# Substitutions in a minibinder against a DUF2384 domain-containing protein

A lysine in one of the target's helices stood out in this site: the starting binder reached it from each of its own three helices, offering both nonpolar surface and a negative charge. The target was a DUF2384 domain-containing protein from Betaproteobacteria, and the binder was a 73-residue miniprotein.

Target sequence: MSQKFSIAPSRHRRSTPAEKRAAASSAALDLRVTERRKGVVVSFKKVYQIEPLELVDLIKKGVPAHTVVELARRMSITKERLFATLGLPRATVDRKVRENKALSPDESSRVLGVARLVGHAQTLVDESGEPQDFNAAQWVANWLAQPMPALAGHCPAELMDTAEGQAIVANLLERAQSGAYA

Starting binder sequence: SPSPAYRRAWNAAMAEFREVMERAAAGGGDEEDEEEAQELMELLMKLLWQDDDEEEEEELAEEAMRYLEARRQ

Structure prediction before any mutation:
């Protein structure tokens, strides 16, 4: 955790040795799991690796509504844009987030579908044999907005509001990568 | 790729989650079953959360295993 942003404007005063020791001790003590509650993000490869029958059970119970807000943050798009992309009613989802409630099975399926698409993209890049710093969530958000000849000039984002459309988009992703292997 | 500690914790949490969901569906469902299912769902969601630090992932998985063991007591 760097203080790069908050350091520059106010660094006129140098720290004493005691202040440095105290800060180091406090930082070591603050590396507990509970400190991760802020800014914690879903691991997309883990979502992609969920077994099909496990996924069905999670969908039937319903994922917590706050998951979709965190997903939008990771994709660097507004929650409203993600809601529209997935066909999620904004007022209903906002209420479920405030009330700490789960999405319906249908809503949960589409949210997990996008998360799995991101994990799919990350997996394909990892398997390409080149280690790299790749932001799969941001890449997918941008890729979904690109017009595709295979979709008669429509964007994949237009298909993400149904499970059938999401399957088409996942297939497009696979074809783009398998062409590099064949 | 997820660590062995994560996979163990995930499998244990999913097994308990499925057991509670089956119990609830079999007509033994009550307010306690619904609360248990929700707690296990939240645990599963926490396990899906990732930090860039592998040590923190293993720490979360170990906390999850301790929680699951305490629940069975």
């Amino acid at each position: 955790m760097s203080q790069k942003f908050s350091i520059a404007p106010s660094r006129h005063r140098r720290s004493t040795p005691a202040e440095k020791r105290a800060a180091a001790s406090s930082a070591a003590l603050d590396l507990r799991v509970t400190e991760r509650r802020k800014g914690v993000v879903v691991s997309f490869k883990k979502v992609y690796q969920i077994e099909p029958l496990e996924l069905v059970d999670l969908i039937k119970k319903g994922v917590p509504a706050h998951t979709v807000v965190e997903l939008a943050r990771r994709m660097s798009i507004t929650k409203e844009r993600l809601f529209a992309t997935l066909g999620l009613p904004r007022a209903t989802v906002d209420r479920k987030v405030r009330e700490n409630k789960a999405l319906s099975p249908d809503e949960s399926s589409r949210v997990l579908g996008v998360a799995r698409l991101v994990g799919h993209a990350q997996t394909l890049v990892d398997e390409s044999g080149e280690p790299q710093d790749f932001n799969a969530a941001q890449w997918v958000a941008n890729w979904l907005a690109q017009p595709m000849p295979a979709l008669a000039g429509h964007c994949p984002a237009e298909l993400m509001d149904t499970a059938e459309g999401q399957a088409i988009v996942a297939n497009l992703l696979e074809r783009a990568q398998s062409g590099a292997y064949a | 790729s997820p660590s062995p500690a994560y996979r163990r914790a995930w499998n244990a949490a999913m097994a308990e989650f499925r057991e509670v969901m089956e119990r609830a569906a079999a007509g033994g469902g009550d307010e306690e079953d619904e609360e248990e299912a929700q707690e296990l769902m939240e645990l599963l969601m926490k396990l899906l959360w990732q930090d860039d630090d592998e040590e923190e992932e293993e720490e979360l998985a170990e906390e999850a295993m301790r929680y699951l063991e305490a629940r069975r007591q």

All structures and outcomes here were computed, and none was tested by experiment.

That lysine was target K46, contacted by binder P2, Y6, L48 and E57. Elsewhere, the binder's first helix lay along target I50, E54, D57, L58 and K61. Its second helix covered target L58, K61 and P64 and ended beside the target loop running from V40 to S43. Each variant was built on the running best, initially the starting design, and compared with it. Substitutions always refer to the binder.

## 1. M41Q

M41Q, in the second helix, gave a predicted loss. The methionine had rested against target L58, K61 and P64. Glutamine kept the K61 and P64 contacts and formed hydrogen bonds to the backbone of target L58 and G62, but no longer packed against L58. The new bonds probably did not repay the cost of putting an amide, which must shed water, in place of a nonpolar side chain.

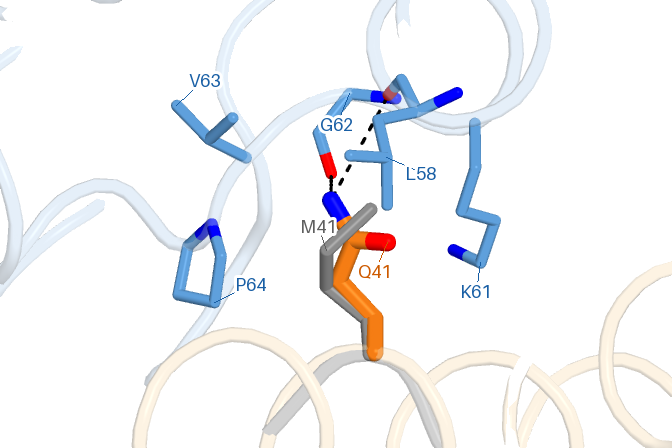
M41Q beside target L58, K61, G62, V63 and P64, with the old binder laid onto the new pose; in the close-ups, old side chains are gray, new ones orange and target residues blue. Here and below, any dashes link polar atoms that lie close in one sampled model; the text goes by what most predictions agree on, which may be fewer bonds.

## 2. Y6V+L47V+L60Y

With Y6V+L47V+L60Y, predicted affinity fell sharply, and the binder could not be placed reliably. Binder Y6, in the first helix, had leaned on target K46. Binder L47, in the second, had only grazed that lysine, and L60, in the third, had no consistent target contact. Valine is short and a poorer helix former than leucine, so lost reach or a disturbed fold could be responsible, but no single substitution can be blamed.

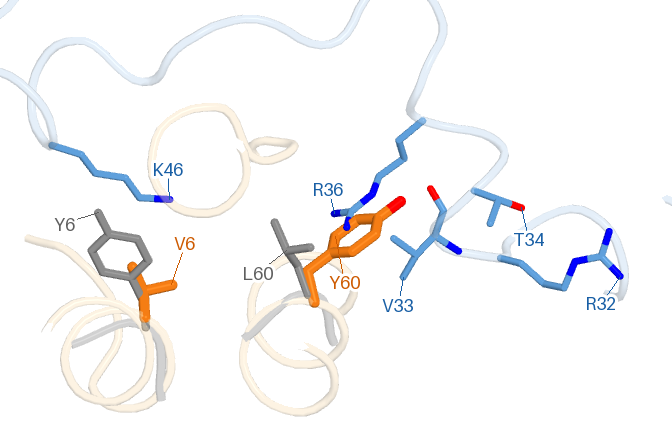
L60Y and Y6V laid onto the earlier design's pose, with target R32, V33, T34, R36 and K46.

## 3. W49F

W49F produced a large predicted gain and became the running best. At the end of the second helix, tryptophan had lain against target loop residues V40, V41 and V42. Phenylalanine instead settled among target F44, V47, T67 and A115, and its backbone accepted a hydrogen bond from target R74. The smaller, wholly nonpolar ring apparently fitted a hydrophobic pocket that the indole had not occupied.

Binder E42 also gained contact with target H66, and binder E57 packed against target K46. The gain came even though binder W10 lost contact with target L58 and binder L48 lost its backbone hydrogen bond with target S43.

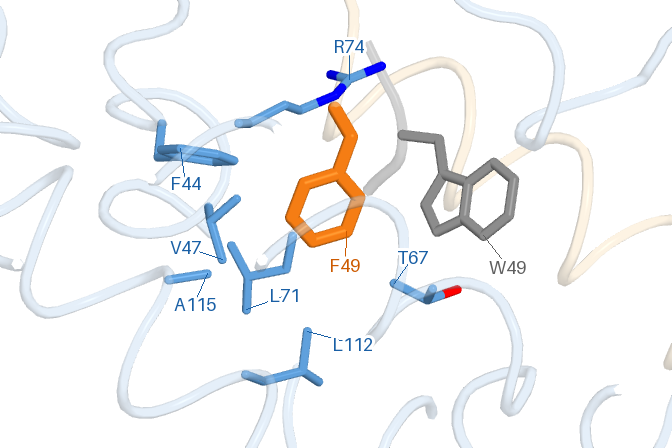
W49F with target F44, V47, T67, L71, R74, L112 and A115.

## 4. W10V+E32W+E39H

W10V+E32W+E39H was computed to be strongly unfavorable, leaving no trustworthy model of the complex. Binder W10, in the first helix, had donated a hydrogen bond to target E54, which a valine side chain cannot do. Binder E32 and E39, both in the second helix, had made no lasting target contact. Losing the tryptophan is the most direct explanation, although it was not tested alone.

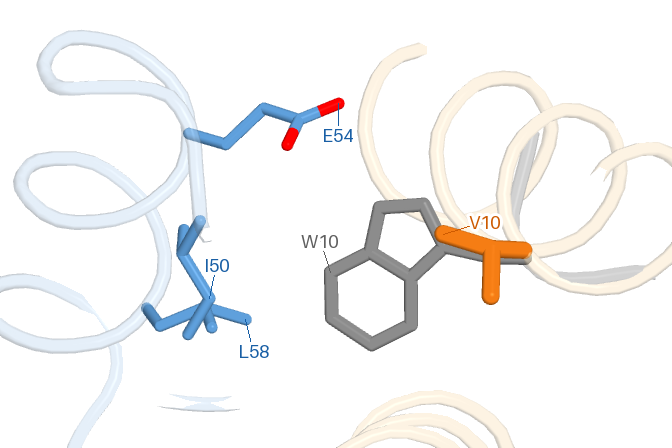
W10V laid onto the earlier design's pose, with target I50, E54 and L58.

## 5. E42M+M45F+K46G

E42M+M45F+K46G, all in the second helix, came out far behind in the prediction. Binder E42 had touched target P64 and H66 and hydrogen-bonded to the histidine, whereas methionine kept only P64. Binder F45 met target V63 and P64 just as M45 had. Replacing the binder's own K46 with glycine left only a faint contact with target L31.

The binder shifted, and its F49 exchanged target F44 for V42. A helix loosened by glycine, a bulkier ring and a missing hydrogen bond could each have contributed.

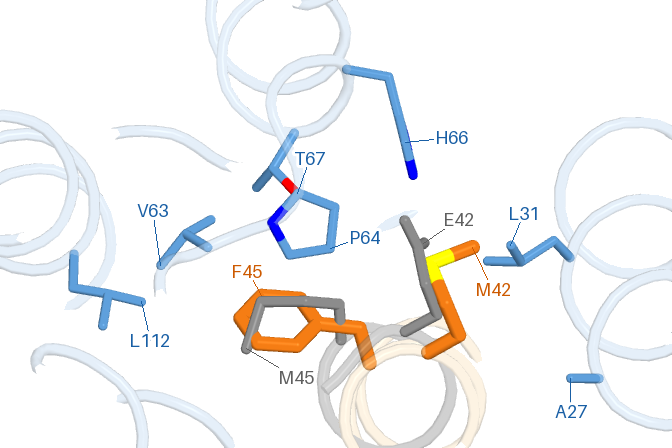
M45F and E42M with target A27, L31, V63, P64, H66, T67 and L112.

## 6. M21A+E34R+L44A

Predicted affinity was much lower for M21A+E34R+L44A, and no dependable binding arrangement emerged. Binder M21, in the first helix, had lain against target K61, while E34, in the second, had formed a salt bridge with it. Binder L44 had just brushed target L58. The variant removed nonpolar bulk and put a positive charge near a lysine. The alanines may also have weakened packing within the binder itself.

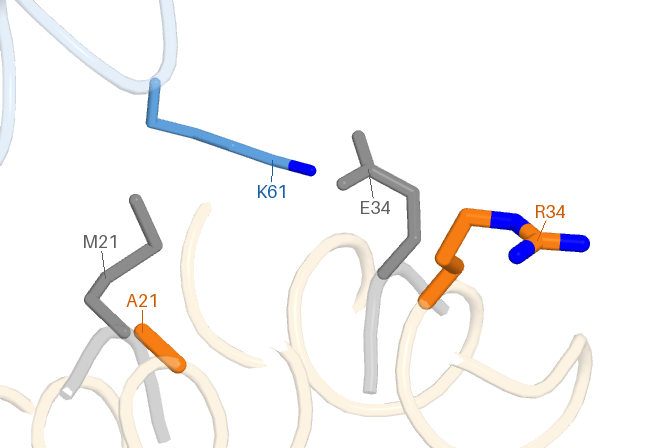
E34R and M21A with target K61.

## 7. E42I

E42I alone brought a large predicted loss. Isoleucine gave up the glutamate's contacts with target P64 and H66, including the hydrogen bond, and touched target L31 instead. As in variant 5, the binder moved and its F49 traded target F44 for V42. This suggests that the damage involved the seating of the phenylalanine, beyond the contacts lost at position 42 itself.

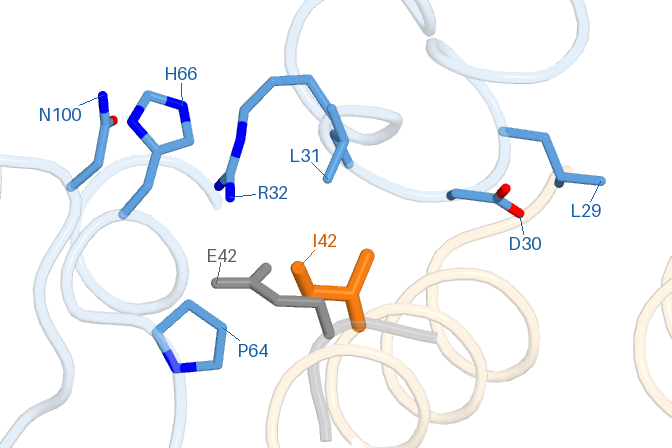
E42I with target L29, D30, L31, R32, P64, H66 and N100.

## 8. E34S

E34S left predicted affinity about the same, so the running best stood. Serine gave up the salt bridge to target K61 and scarcely reached it, while binder F49 picked up a contact with target E70. Ion pairs exposed to water often contribute little, which may apply here. Loss of this bridge alone was therefore unlikely to explain variant 6.

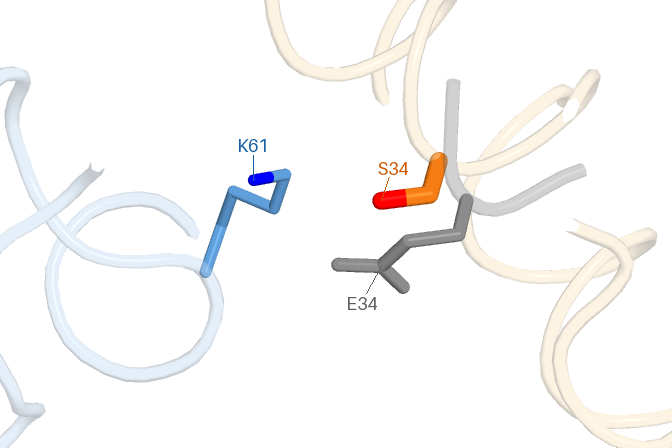
E34S with target K61.

## 9. E39Q

The prediction was essentially unchanged by E39Q. Neither glutamate nor glutamine at this second-helix position held a consistent target contact. Removing the charge while keeping the shape evidently mattered little, and the substitution was not retained.

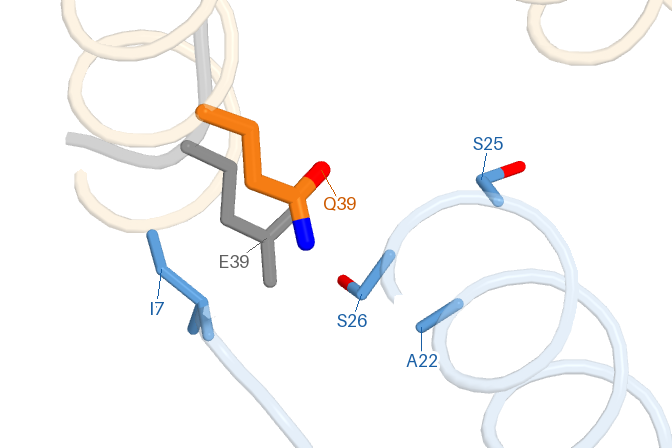
E39Q with target I7, A22, S25 and S26.

## 10. A37Q

A37Q came out roughly level in the prediction and was not carried forward. In the second helix, alanine had touched target K61, and glutamine kept that contact while adding a hydrogen bond to it. Binder R18 gained a hydrogen bond to the backbone of target L53, but binder M21 lost contact with K61. The gains and the loss may have offset one another.

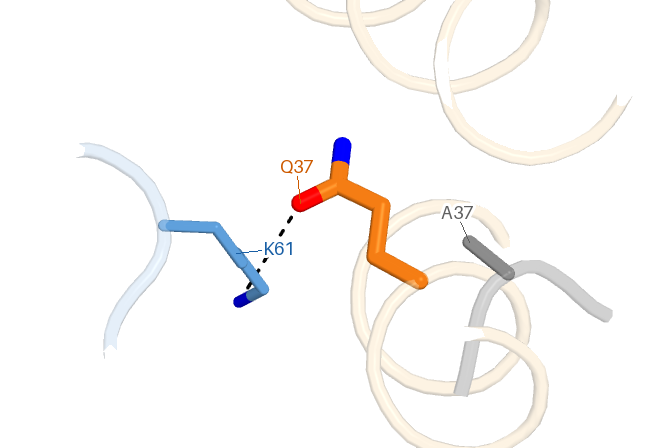
A37Q with target K61.

## 11. Q50R

For Q50R, in the loop after the second helix, predicted affinity fell. Glutamine had only skimmed target V42, K46 and R74, and arginine similarly skimmed target T34, K46 and R74. Binder R18 also lost contact with target E54. These light contacts explain little, but a new positive charge near a target lysine and arginine was plausibly repulsive.

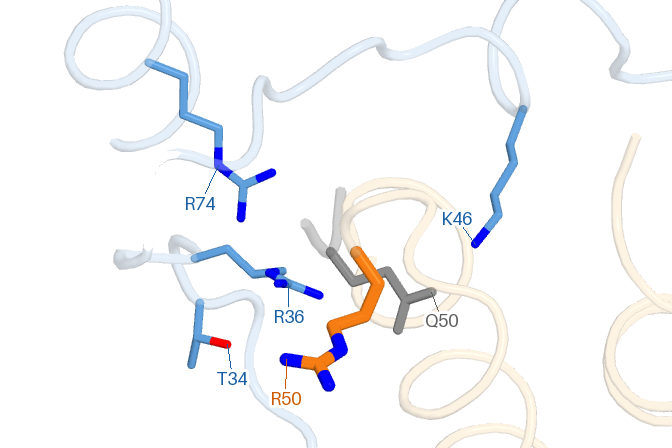
Q50R with target T34, R36, K46 and R74.

## 12. E57D

E57D, in the third helix, was computed to be highly unfavorable. Glutamate had both packed against target K46 and formed a salt bridge with it. Aspartate, one methylene shorter, kept only the bridge. Binder R18 lost contact with target E54, while binder P2, W10 and L47 gained contacts with target Q49, L58 and K46, respectively.

The contacts do not fully explain so large a loss. Glutamate's longer reach and greater helix propensity may both have mattered, since preserving the charge was not enough.

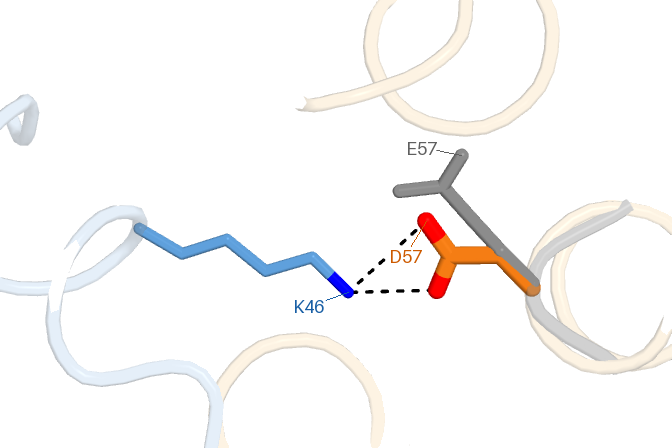
E57D with target K46, the old binder laid onto the new pose.

## 13. Y6G+R18H+E57N

Predicted affinity dropped steeply with Y6G+R18H+E57N. Binder positions 6 and 57 both let go of target K46. In the first helix, R18 had touched target E54 and formed a salt bridge with target D57, while histidine offered only a hydrogen bond to D57. The binder shifted, and its W10 lost the hydrogen bond to target E54. The outcome was consistent with the sensitivity of position 57 in variant 12, though any of the substitutions could have contributed.

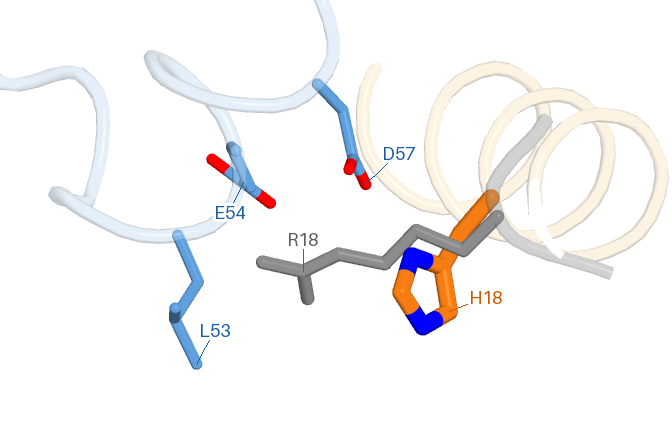
R18H with target L53, E54 and D57.

## 14. Y6W+Q38N+Q50V

Y6W+Q38N+Q50V came out ahead in the prediction and became the running best, with W49F retained. Binder W6 kept the contact with target K46 using a broader ring, and binder V50 now packed against the same lysine, which glutamine had only skimmed. In the second helix, Q38 had hydrogen-bonded to the backbone of target N100, whereas N38 bonded to target K61.

Binder L44 and M45 both gained packing against target L58, while binder R18 lost contact with target E54 and binder D52 lost a hydrogen bond to target S43. Better coverage of the hydrocarbon stem of target K46 and of L58 is a reasonable explanation, but the credit belongs to the combination.

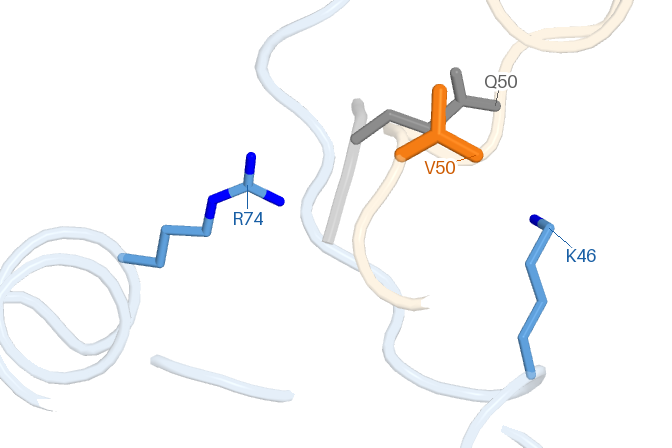
Q50V with target K46 and R74.

## 15. E42V

E42V made little difference to predicted affinity and was not kept. Valine lost the contacts with target P64 and H66, hydrogen bond included, and binder F49 lost target A115. Unlike in variant 7, however, the binder stayed in place and F49 remained against target F44. The H66 hydrogen bond thus appeared dispensable in this design. Because the running best had changed since E42I, the contrast could reflect either the side chain or its surroundings.

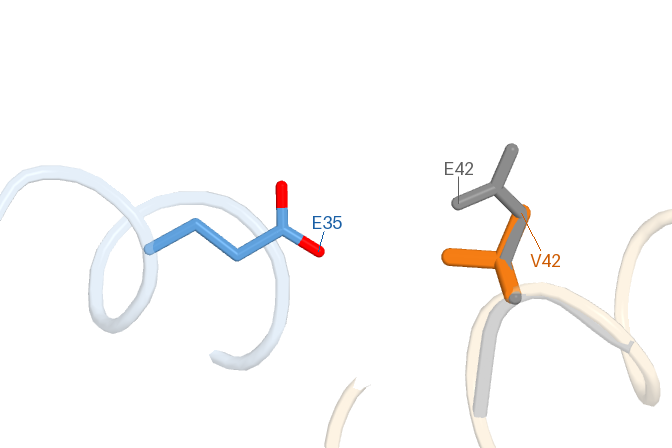
E42V with target E35, the old binder laid onto the new pose.

## 16. E42K+L44F+L47R

A large predicted loss followed E42K+L44F+L47R, with no convincing placement of the binder. Binder E42 had engaged target P64 and H66, L44 had rested on target L58, and L47 had lightly touched target K46. Added positive charge may have been unwelcome on this lysine-bearing surface, and phenylalanine may have crowded position 44. These effects could not be separated.

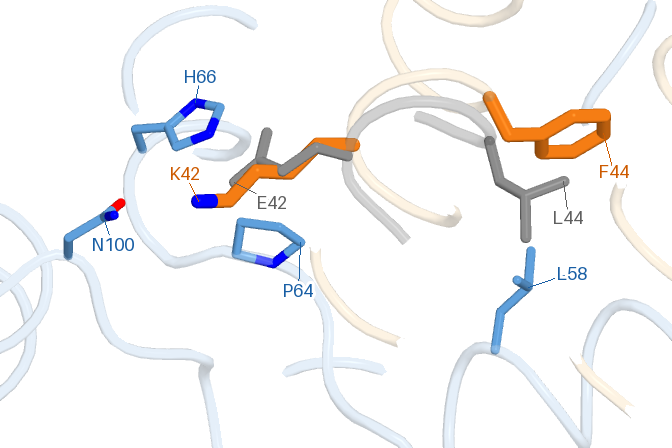
E42K and L44F laid onto the earlier design's pose, with target L58, P64, H66 and N100.

## 17. A37V+F49N+D51E

Predicted affinity was lower with A37V+F49N+D51E. Binder V37 touched target K61 as alanine had. Binder N49 abandoned the phenylalanine's pocket and the bond to target R74, lying instead on target V41 and V42 and hydrogen-bonding to the V42 backbone. In the adjoining binder loop, D51 had formed a salt bridge with target R74, but E51 touched target V41 instead.

The binder shifted, regaining hydrogen bonds to target S43 while its M41 and E42 left target P64. As with the original tryptophan, contact with the target loop seemed a poor replacement for filling the pocket, although F49N was not isolated.

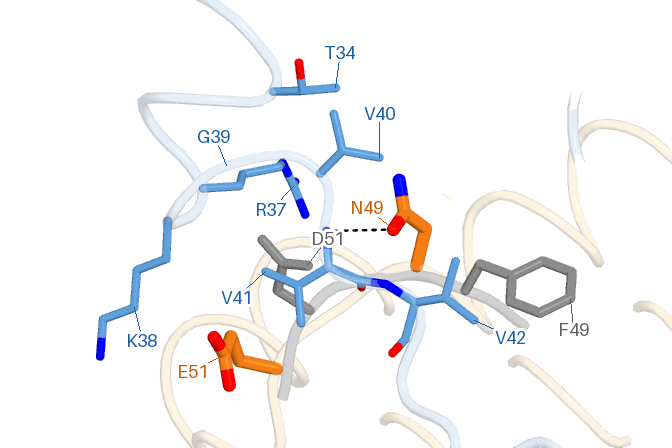
F49N and D51E with target T34, R37, K38, G39, V40, V41 and V42.

## 18. D53S

D53S was computed to be about neutral and was not adopted. Neither side chain at this loop position kept a regular target contact. The binder moved, and its neighboring D52 gained a hydrogen bond to target S43 and a salt bridge with target K46. Once again, extra polar contacts brought no clear predicted benefit.

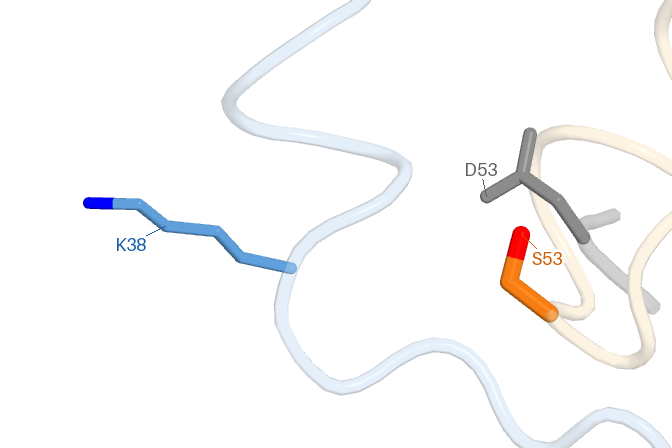
D53S with target K38.

## The final design

The best design overall was variant 14, which carried Y6W+Q38N+W49F+Q50V. Its interface was confidently modelled, and its predicted affinity was much higher than that of the starting design.

Final binder sequence: SPSPAWRRAWNAAMAEFREVMERAAAGGGDEEDEEEANELMELLMKLLFVDDDEEEEEELAEEAMRYLEARRQ

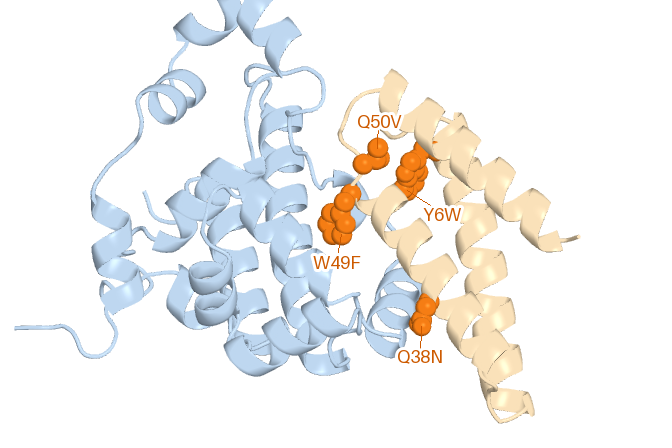
The whole final complex, with the target pale blue, the binder pale orange and the side chains that differ from the start as orange spheres.

## What the target wants from a binder

The predictions most clearly favored phenylalanine at binder position 49, seated among target F44, V47, T67 and A115, with binder D51 pairing with target R74 nearby. Around target K46, they favored a full-length glutamate at binder position 57, with an aromatic ring at 6 and nonpolar L48 and V50 alongside. Over target L58 and P64, they favored methionine at binder position 41, supported by L44 and M45.

The preferred models also kept binder W10 and R18 bonded to target E54 and D57, and binder F17, M21 and N38 around target K61, though none was tested alone. Binder positions 34, 37, 39 and 53 each tolerated a neutral polar substitution. Position 42 accepted valine in the final design but had fared badly with isoleucine earlier.

The predictions argued against shortening binder E57, placing a polar amide at position 41, or adding positive charge near target K46 and R74. Above all, they disfavored changes that drew the side chain at position 49 away from target F44 and toward V42, even when new hydrogen bonds formed along the way.